# Nanobody variants against a molybdopterin synthase sulfur carrier subunit

The target was the molybdopterin synthase sulfur carrier subunit from Neptunomonas.

Target sequence: MIQLVFFASVREQLGRSEYQVAHCGGITVDELLTLVAQELGENAANLFADANLLVAINQEMAARTDKVNDSDEVAVFPPVTGG

Starting nanobody, numbered sequentially along the chain: QVQLVESGGGPVEAGGSLRLSCAASGRTFDYNVMAWFRQAPGKEREFLSVLNWDDGSTSIADSVKGRFTMSRDPAKITVYLQMNGLKPEDTAVYYCAASYLGLISEGGVNGAAADWGQGTQVTVSS

Predicted starting complex, target first:
């Protein structure tokens, strides 16, 4: 399964920190988030549409056009605002 | 509208084998992935395996790796779950699921992205 992990305001707005989906074969991060939003509802769709959100695959920063494989971990989080 | 029909369940002795089948039917088959899940009484539904229909690739849960294998017959729009070395702990209702959107979740909020079969009972006696 692919493991999604949500941090900070993404976790707060979704009301969950994790989400697992059964998929294998190639899919981009953007495609994955679009499909997950269809399951989680309009609040998730609006949240994932924010171009400022950052993504990582297996703890490495990634682009939304990067491919996700089975058993990958995909993190979704907001940019760090300077303190 | 697509219907998913599981078959091949039933009673089996511990150490035995079963092959479950799930046939998809409808005017147009356009599912991207198909998967097997199971649910024992009083337990949450458990992911077992997923198959990508386009390339035939599969992924299988660690809990059943080495004992269960998923495969397909593309001519019949059918997937199979071969279950070997069955244990009483494998007793459950086994569900087939399919999604044209390319993903199936265990606990999705809507649950509407996937079609689910009605399930087939597997009972493993000691």
């Amino acid at each position: 399964m692919i493991q999604l992990v949500f941090f900070a305001s993404v976790r707060e707005q979704l009301g969950r920190s994790e989400y697992q989906v059964a998929h294998c074969g190639g899919i981009t991060v953007d495609e994955l988030l679009t499909l997950v939003a269809q399951e989680l509802g309009e609040n998730a769709a609006n949240l994932f549409a924010d171009a400022n959100l950052l993504v990582a695959i297996n703890q490495e920063m990634a682009a939304r056009t990067d491919k996700v494989n089975d058993s990958d971990e995909v993190a979704v989080f907001p940019p760090v605002t300077g303190g | 509208q697509v219907q998913l029909v599981e078959s091949g369940g039933g009673p089996v002795e511990a150490g035995g084998s079963l092959r479950l089948s799930c046939a998809a039917s409808g005017r147009t088959f356009d599912y991207n992935v198909m998967a097997w899940f199971r649910q024992a009484p009083g337990k949450e539904r458990e992911f077992l395996s997923v198959l990508n229909w386009d390339d035939g690739s599969t992924s299988i849960a660690d809990s059943v790796k080495g004992r269960f294998t998923m495969s397909r017959d593309p001519a019949k729009i059918t997937v199979y779950l071969q279950m070997n070395g069955l244990k009483p702990e494998d007793t459950a209702v086994y569900y087939c699921a399919a999604s044209y959107l390319g993903l199936i979740s265990e606990g999705g909020v809507n649950g509407a992205a996937a079609d689910w079969g009605q399930g087939t009972q597997v009972t493993v006696s000691s």

All structures were predicted, and every binding outcome was computed from them rather than measured.

## L to I at position 101 and I to L at position 104

Together, these CDR3 mutations improved predicted affinity for the target. Binder L101 had rested against target L35 and Q38, whereas I101 kept only Q38. Position 104 retained its backbone hydrogen bond with target A22, a bond that needs no particular side chain. The contacts did not explain the gain, and neither mutation could be credited alone. Both were carried forward in the reference, the best design so far.

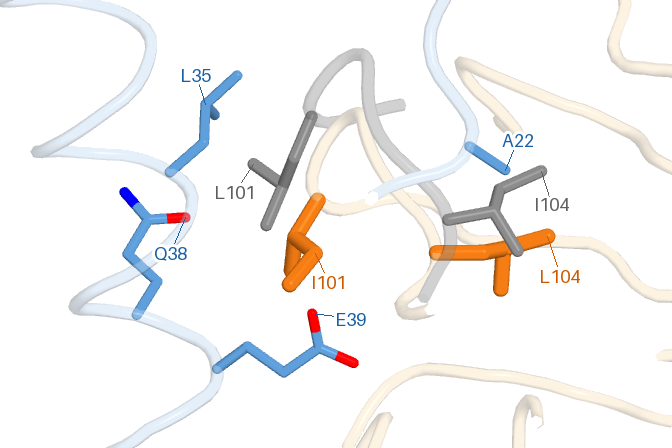
L to I at position 101 and I to L at position 104 near target A22, L35, Q38 and E39, with old side chains gray, new ones orange and target residues blue. The close-ups each come from a single predicted structure, whose polar contacts are dashed; the text follows the consensus of the predictions, so the two can differ.

## N to D at position 52

In terms of predicted binding, this CDR2 mutation made the nanobody far inferior to the reference. Binder N52 had lain against target C24, and the variant could not be placed reliably. Aspartate is similar in size but charged and unable to donate a hydrogen bond, which may have suited this target loop poorly.

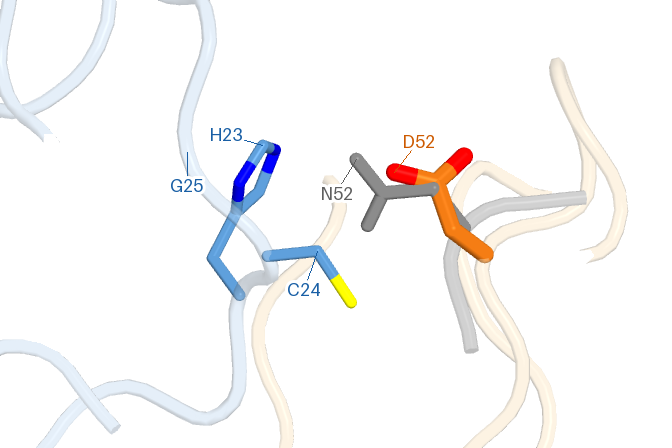
N to D at position 52, beside target H23, C24 and G25.

## E to K at position 106 and A to L at position 113

With these CDR3 mutations, the binder likely ranked below the reference. Binder E106 had touched target M1, while A113 had no consistent partner. The variant's binding mode was uncertain, and the charge reversal could not be separated from the added bulk.

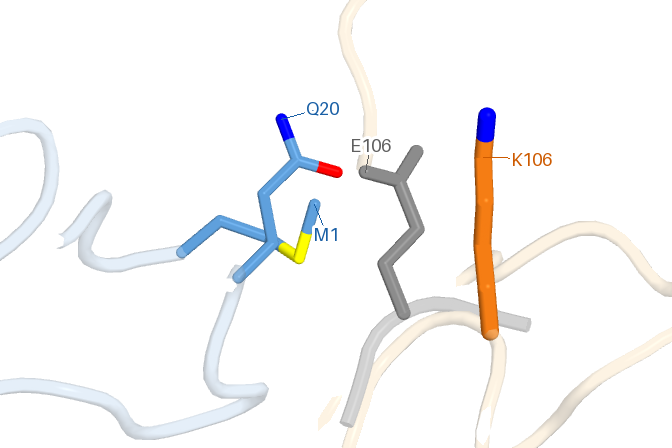
E to K at position 106, near target M1 and Q20.

## S to D at position 105

As a variant of the reference, the D105 nanobody was a weaker predicted binder. S105 in its CDR3 had sat against target Y19, and no dependable arrangement emerged after the mutation. A carboxylate may have been unwelcome between that aromatic ring and the nearby acidic target E39.

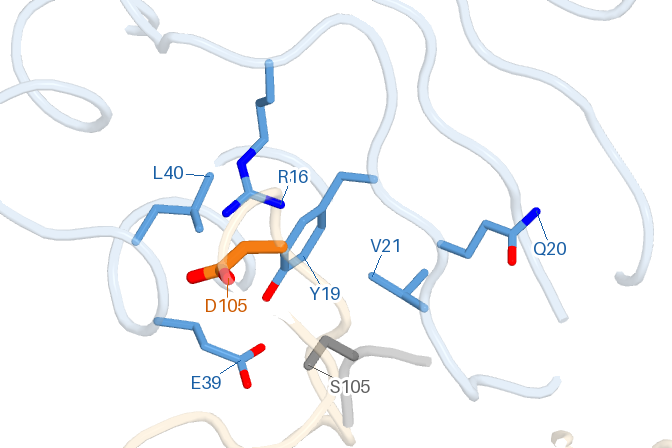
S to D at position 105, overlaid on the reference pose near target R16, Y19 and E39.

## G to D at position 111

This CDR3 variant was built from the reference and was predicted to be the weaker binder. Binder G111 had only grazed target E39, and the new complex was poorly defined. Repulsion between the two acids was a plausible cause, as was the loss of glycine's backbone freedom.

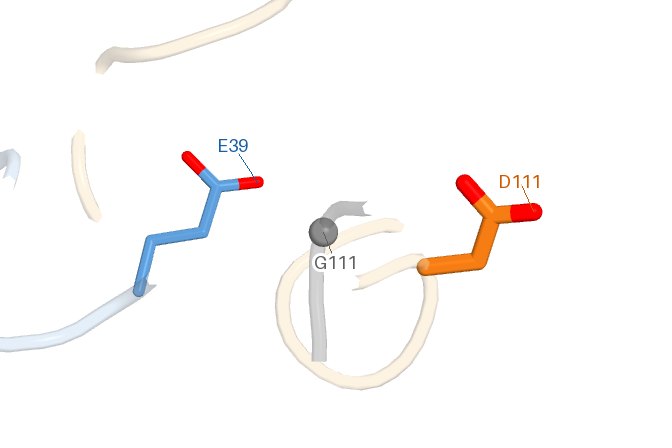
G to D at position 111, overlaid on the reference pose beside target E39.

## I to Y at position 101 and L to K at position 104

This pair of CDR3 mutations weakened predicted affinity. Binder I101 had leaned on target Q38, and L104 had paired its backbone with target A22. The variant had no trustworthy pose. Either the large ring beside the target helix or the new charge could have been responsible.

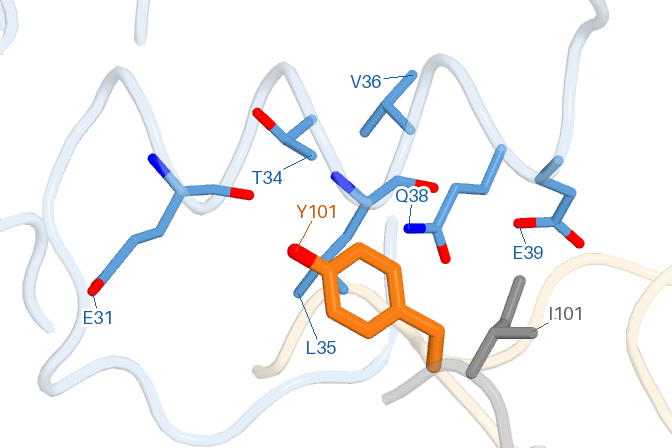
I to Y at position 101, overlaid on the reference pose near target L35, Q38 and E39.

## A to L at position 113

For target binding, this mutation on its own presumably left the nanobody inferior to the reference. Binder A113 had made no lasting contact, and the variant's placement was unclear, so contacts offered no explanation. The leucine alone could, however, have accounted for the earlier loss alongside K106.

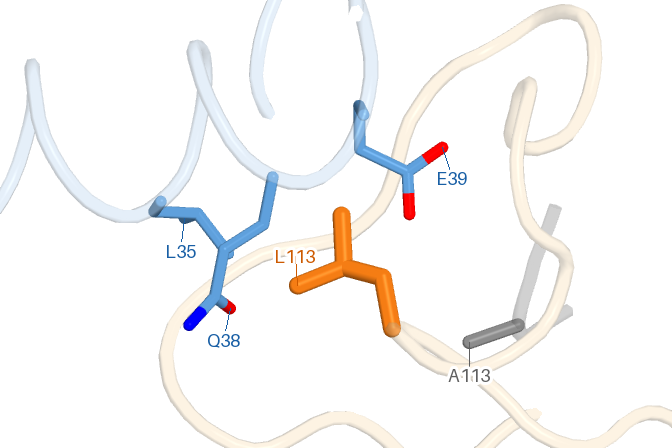
A to L at position 113, near target L35, Q38 and E39.

## N to S at position 52 and G to S at position 102

With these two serines, the binder likely ranked far below the reference. N52 in CDR2 had contacted target C24, and the backbone of G102 in CDR3 had hydrogen-bonded to target H23. Both mutations thus touched the same target loop, but without a credible model of the complex, their effects could not be told apart.

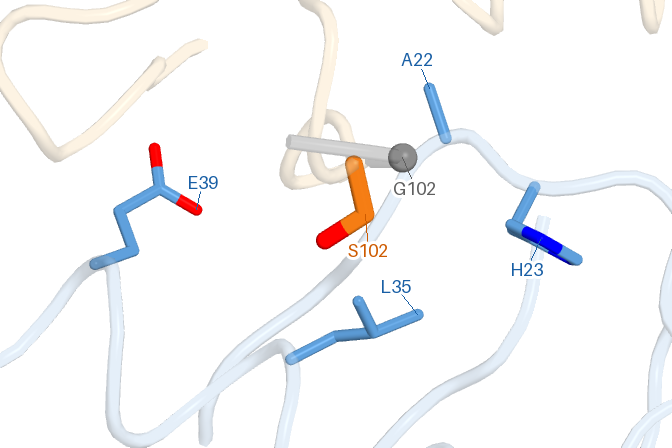
G to S at position 102, overlaid on the reference pose near target A22 and H23.

## G to S at position 102

The variant carrying only this mutation was a much weaker predicted binder than the reference. The hydrogen bond from binder G102 to target H23 could no longer be confirmed, as the pose was unreliable. Serine may have disturbed the loop while offering little nonpolar surface in return. It sufficed for a large loss, leaving the effect of S52 unknown.

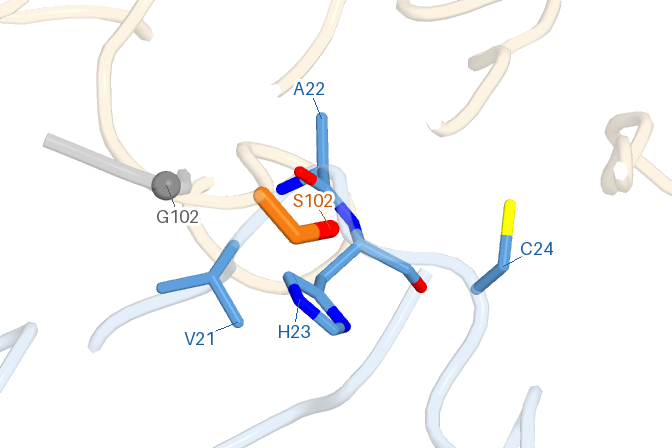
G to S at position 102, overlaid on the reference pose beside target V21, A22, H23 and C24.

## G to N at position 102 and E to H at position 106

Built from the reference, this CDR3 variant was predicted to be by far the weaker binder. Binder G102 had bonded to target H23 and E106 had touched target M1, but the variant found no convincing fit. A second polar residue at position 102 echoed the serine result, although H106 may have contributed.

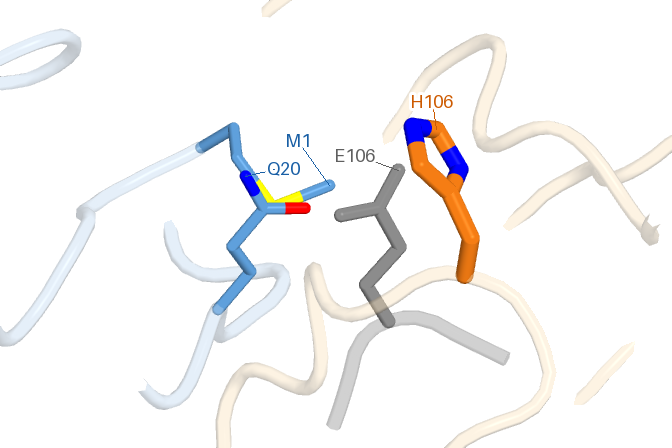
E to H at position 106, overlaid on the reference pose near target M1 and Q20.

## A to V at position 112

This CDR3 mutation lowered predicted affinity for the target. Binder A112 had no regular target partner, and the variant's orientation was uncertain, so contacts did not account for the loss. Branching close to the backbone might have altered the loop's shape.

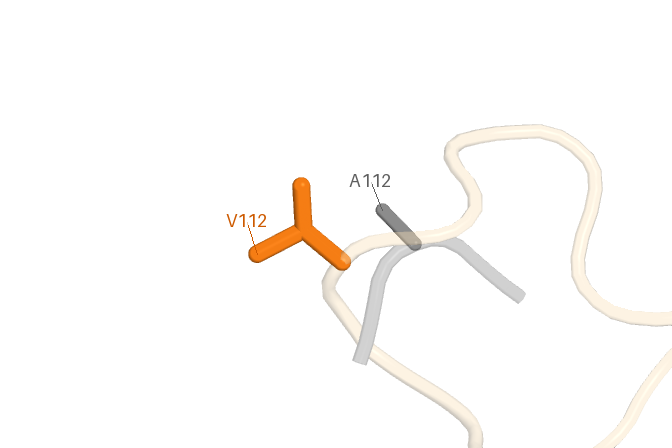
A to V at position 112, with no target residue close enough to be drawn.

## A to D at position 35

In predicted binding, this CDR1 mutation made the nanobody far inferior to the reference. Binder A35 had not engaged the target consistently, and the variant yielded no reliable complex. This position usually lies sheltered near the base of a nanobody's loops, so a charge there may have unsettled the binding surface indirectly.

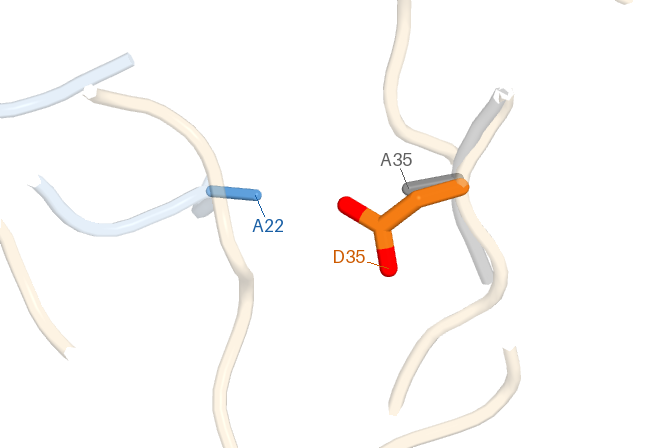
A to D at position 35, overlaid on the reference pose near target A22.

## L to A at position 103

With this CDR3 mutation, the binder likely ranked well below the reference. Binder L103 had nestled against target V21, L35 and V36, a hydrophobic patch between a strand and a helix. The alanine variant did not settle into a clear pose. Its methyl group was probably too short to cover the patch, suggesting that the leucine was an anchor.

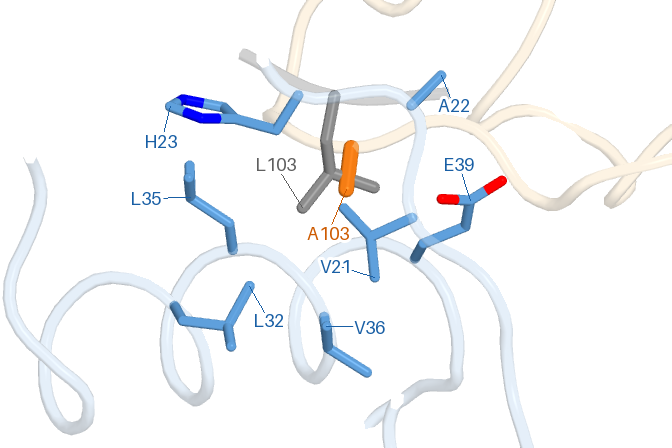
L to A at position 103, among target V21, L32, L35 and V36.

## T to Q at position 58 and S to N at position 105

This double variant of the reference was a much weaker predicted binder. T58 in CDR2 had only brushed target C24, while S105 in CDR3 had rested on target Y19. Both replacements were larger amides, and with the pose in doubt, neither could be singled out.

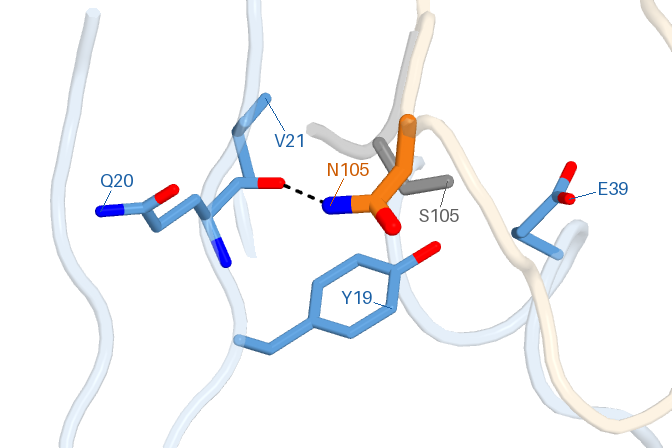
S to N at position 105, near target Y19, Q20, V21 and E39.

## G to L at position 102

This CDR3 variant was built from the reference and was predicted to be the far stronger binder. Where binder G102 had hydrogen-bonded to target H23, L102 lay against target A22 and formed a backbone-to-backbone hydrogen bond with it.

The pose shifted as well. Binder L104 gave up its bond with target A22 and paired with Q20 instead. Binder I101 gained target V21, and L103 left target L35 while gaining Y19. In CDR2, N52 added a hydrogen bond to the backbone of target G25.

Leucine's nonpolar surface probably supported a new alignment of CDR3 along the target strand, which the polar serine and asparagine may have been unable to do. This variant became the reference.

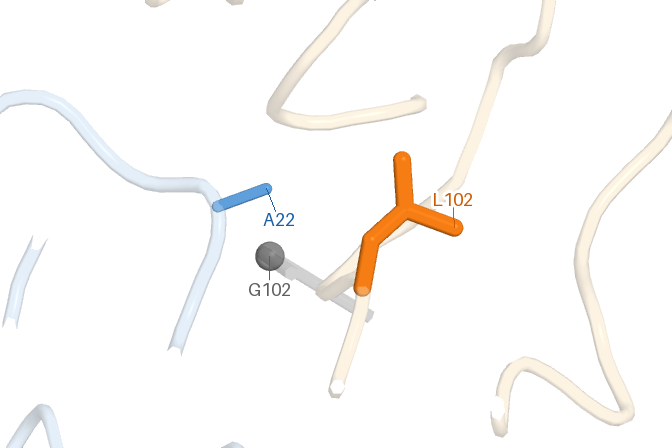
G to L at position 102 beside target A22, with the previous binder overlaid on the new pose.

## D to R at position 54 and S to D at position 105

These mutations together reduced predicted affinity relative to the new reference. Position 54 in CDR2 had no stable target contact before or after. Binder S105 had hydrogen-bonded to target R16 and packed against R16 and Y19, whereas D105 formed a salt bridge with R16 without that packing. Binder S59 gained contact with target C24, but N52 lost its hydrogen bonds to the backbone of target C24 and G25. The salt bridge apparently did not offset these losses, which could have come from either mutation.

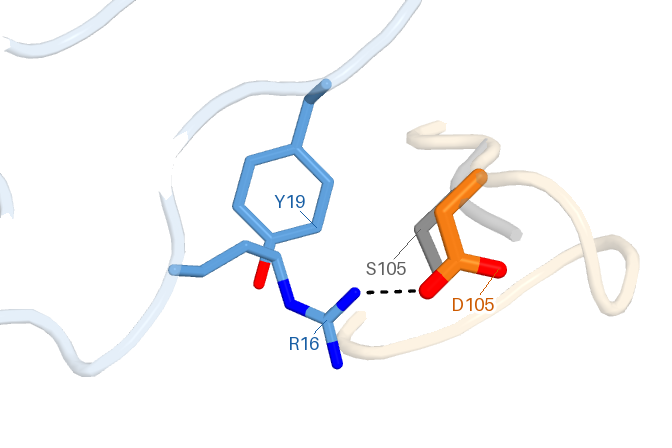
S to D at position 105, beside target R16 and Y19.

## S to R at position 59 and Y to L at position 100

For target binding, this pair presumably made the nanobody far inferior to the reference. S59 in CDR2 had hydrogen-bonded to target D70 and the backbone of M1, while R59 merely rested against M1. In CDR3, L100 lost the faint contact that Y100 had made with target L35.

Binder F47 also lost target A22, V50 lost target H23, and N52 lost its bond to the target C24 backbone. Arginine may have been too long for the serine's site, though the mutations were not tested separately.

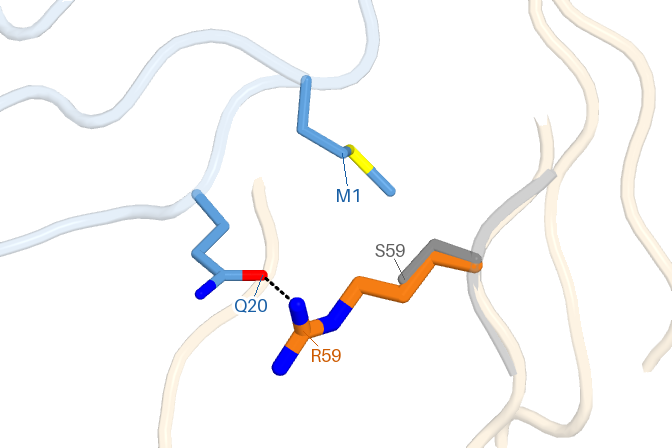
S to R at position 59 near target M1 and Q20, with the previous binder overlaid on the new pose.

## I to L at position 101

With this return to the starting residue, the binder likely ranked below the reference. Binder I101 had contacted target V21, L35, V36 and E39. L101 kept the hydrophobic partners but exchanged E39 for H23, and the backbone of binder G111 lost its hydrogen bond to target E39. In this pose, isoleucine's branching seemed better at holding CDR3 against the helix.

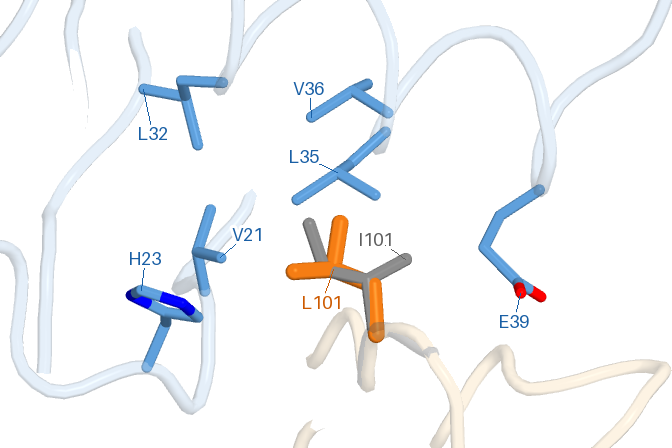
I to L at position 101, among target V21, H23, L35, V36 and E39.

## V to S at position 33 and E to K at position 106

As a variant of the reference, this nanobody was a far weaker predicted binder. V33 in CDR1 had lain against target H23, and E106 in CDR3 had only skimmed target R16. No dependable pose resulted. Lost nonpolar contact with the histidine and a lysine near the arginine were both possible causes.

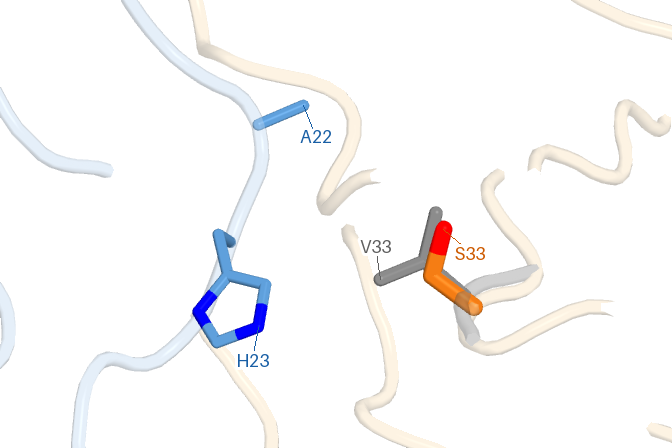
V to S at position 33, overlaid on the reference pose near target A22 and H23.

## The final design and what the target favored

The best design combined L to I at position 101, G to L at position 102 and I to L at position 104. It was predicted to bind far better than the start, with moderate confidence in the modelled interface.

Final sequence: QVQLVESGGGPVEAGGSLRLSCAASGRTFDYNVMAWFRQAPGKEREFLSVLNWDDGSTSIADSVKGRFTMSRDPAKITVYLQMNGLKPEDTAVYYCAASYILLLSEGGVNGAAADWGQGTQVTVSS

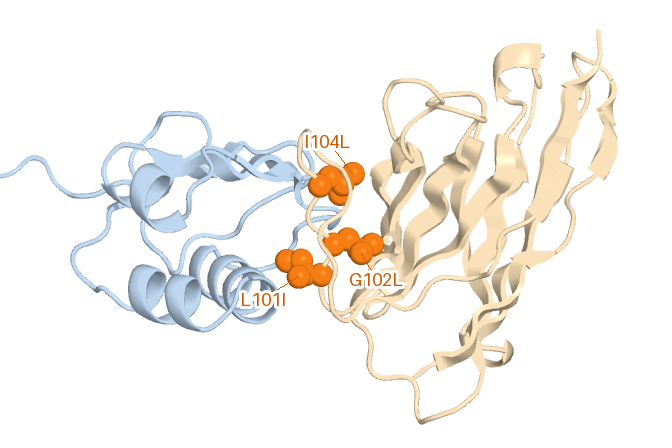
The whole final complex, with the target pale blue, the binder pale orange and side chains that differ from the start as orange spheres.

The predictions favored an aliphatic stretch in CDR3. Binder I101 and L103 covered the hydrophobic surface around target V21 and V36, with isoleucine preferred to leucine at 101 and leucine strongly preferred to alanine at 103. L102, the source of the largest gain, paired with target A22, and L104 continued the backbone pairing at target Q20. Small residues were favored farther along, where binder S105 met target R16 and Y19 and the backbones of G111 and A112 bonded to target E39.

Outside CDR3, the favored design kept nonpolar V33, F47 and V50 against target A22 or H23. It also kept compact, neutral hydrogen-bonding residues: N52 for the backbone of target C24 and G25, and S59 for target M1 and D70.

The predictions argued against aspartate at binder positions 35, 52, 105 and 111, serine at 102, and added bulk at 112 and 113. Every variant that introduced a charged residue fared worse, although several carried a second mutation. Overall, the models favored close nonpolar packing and backbone hydrogen bonds over added charge.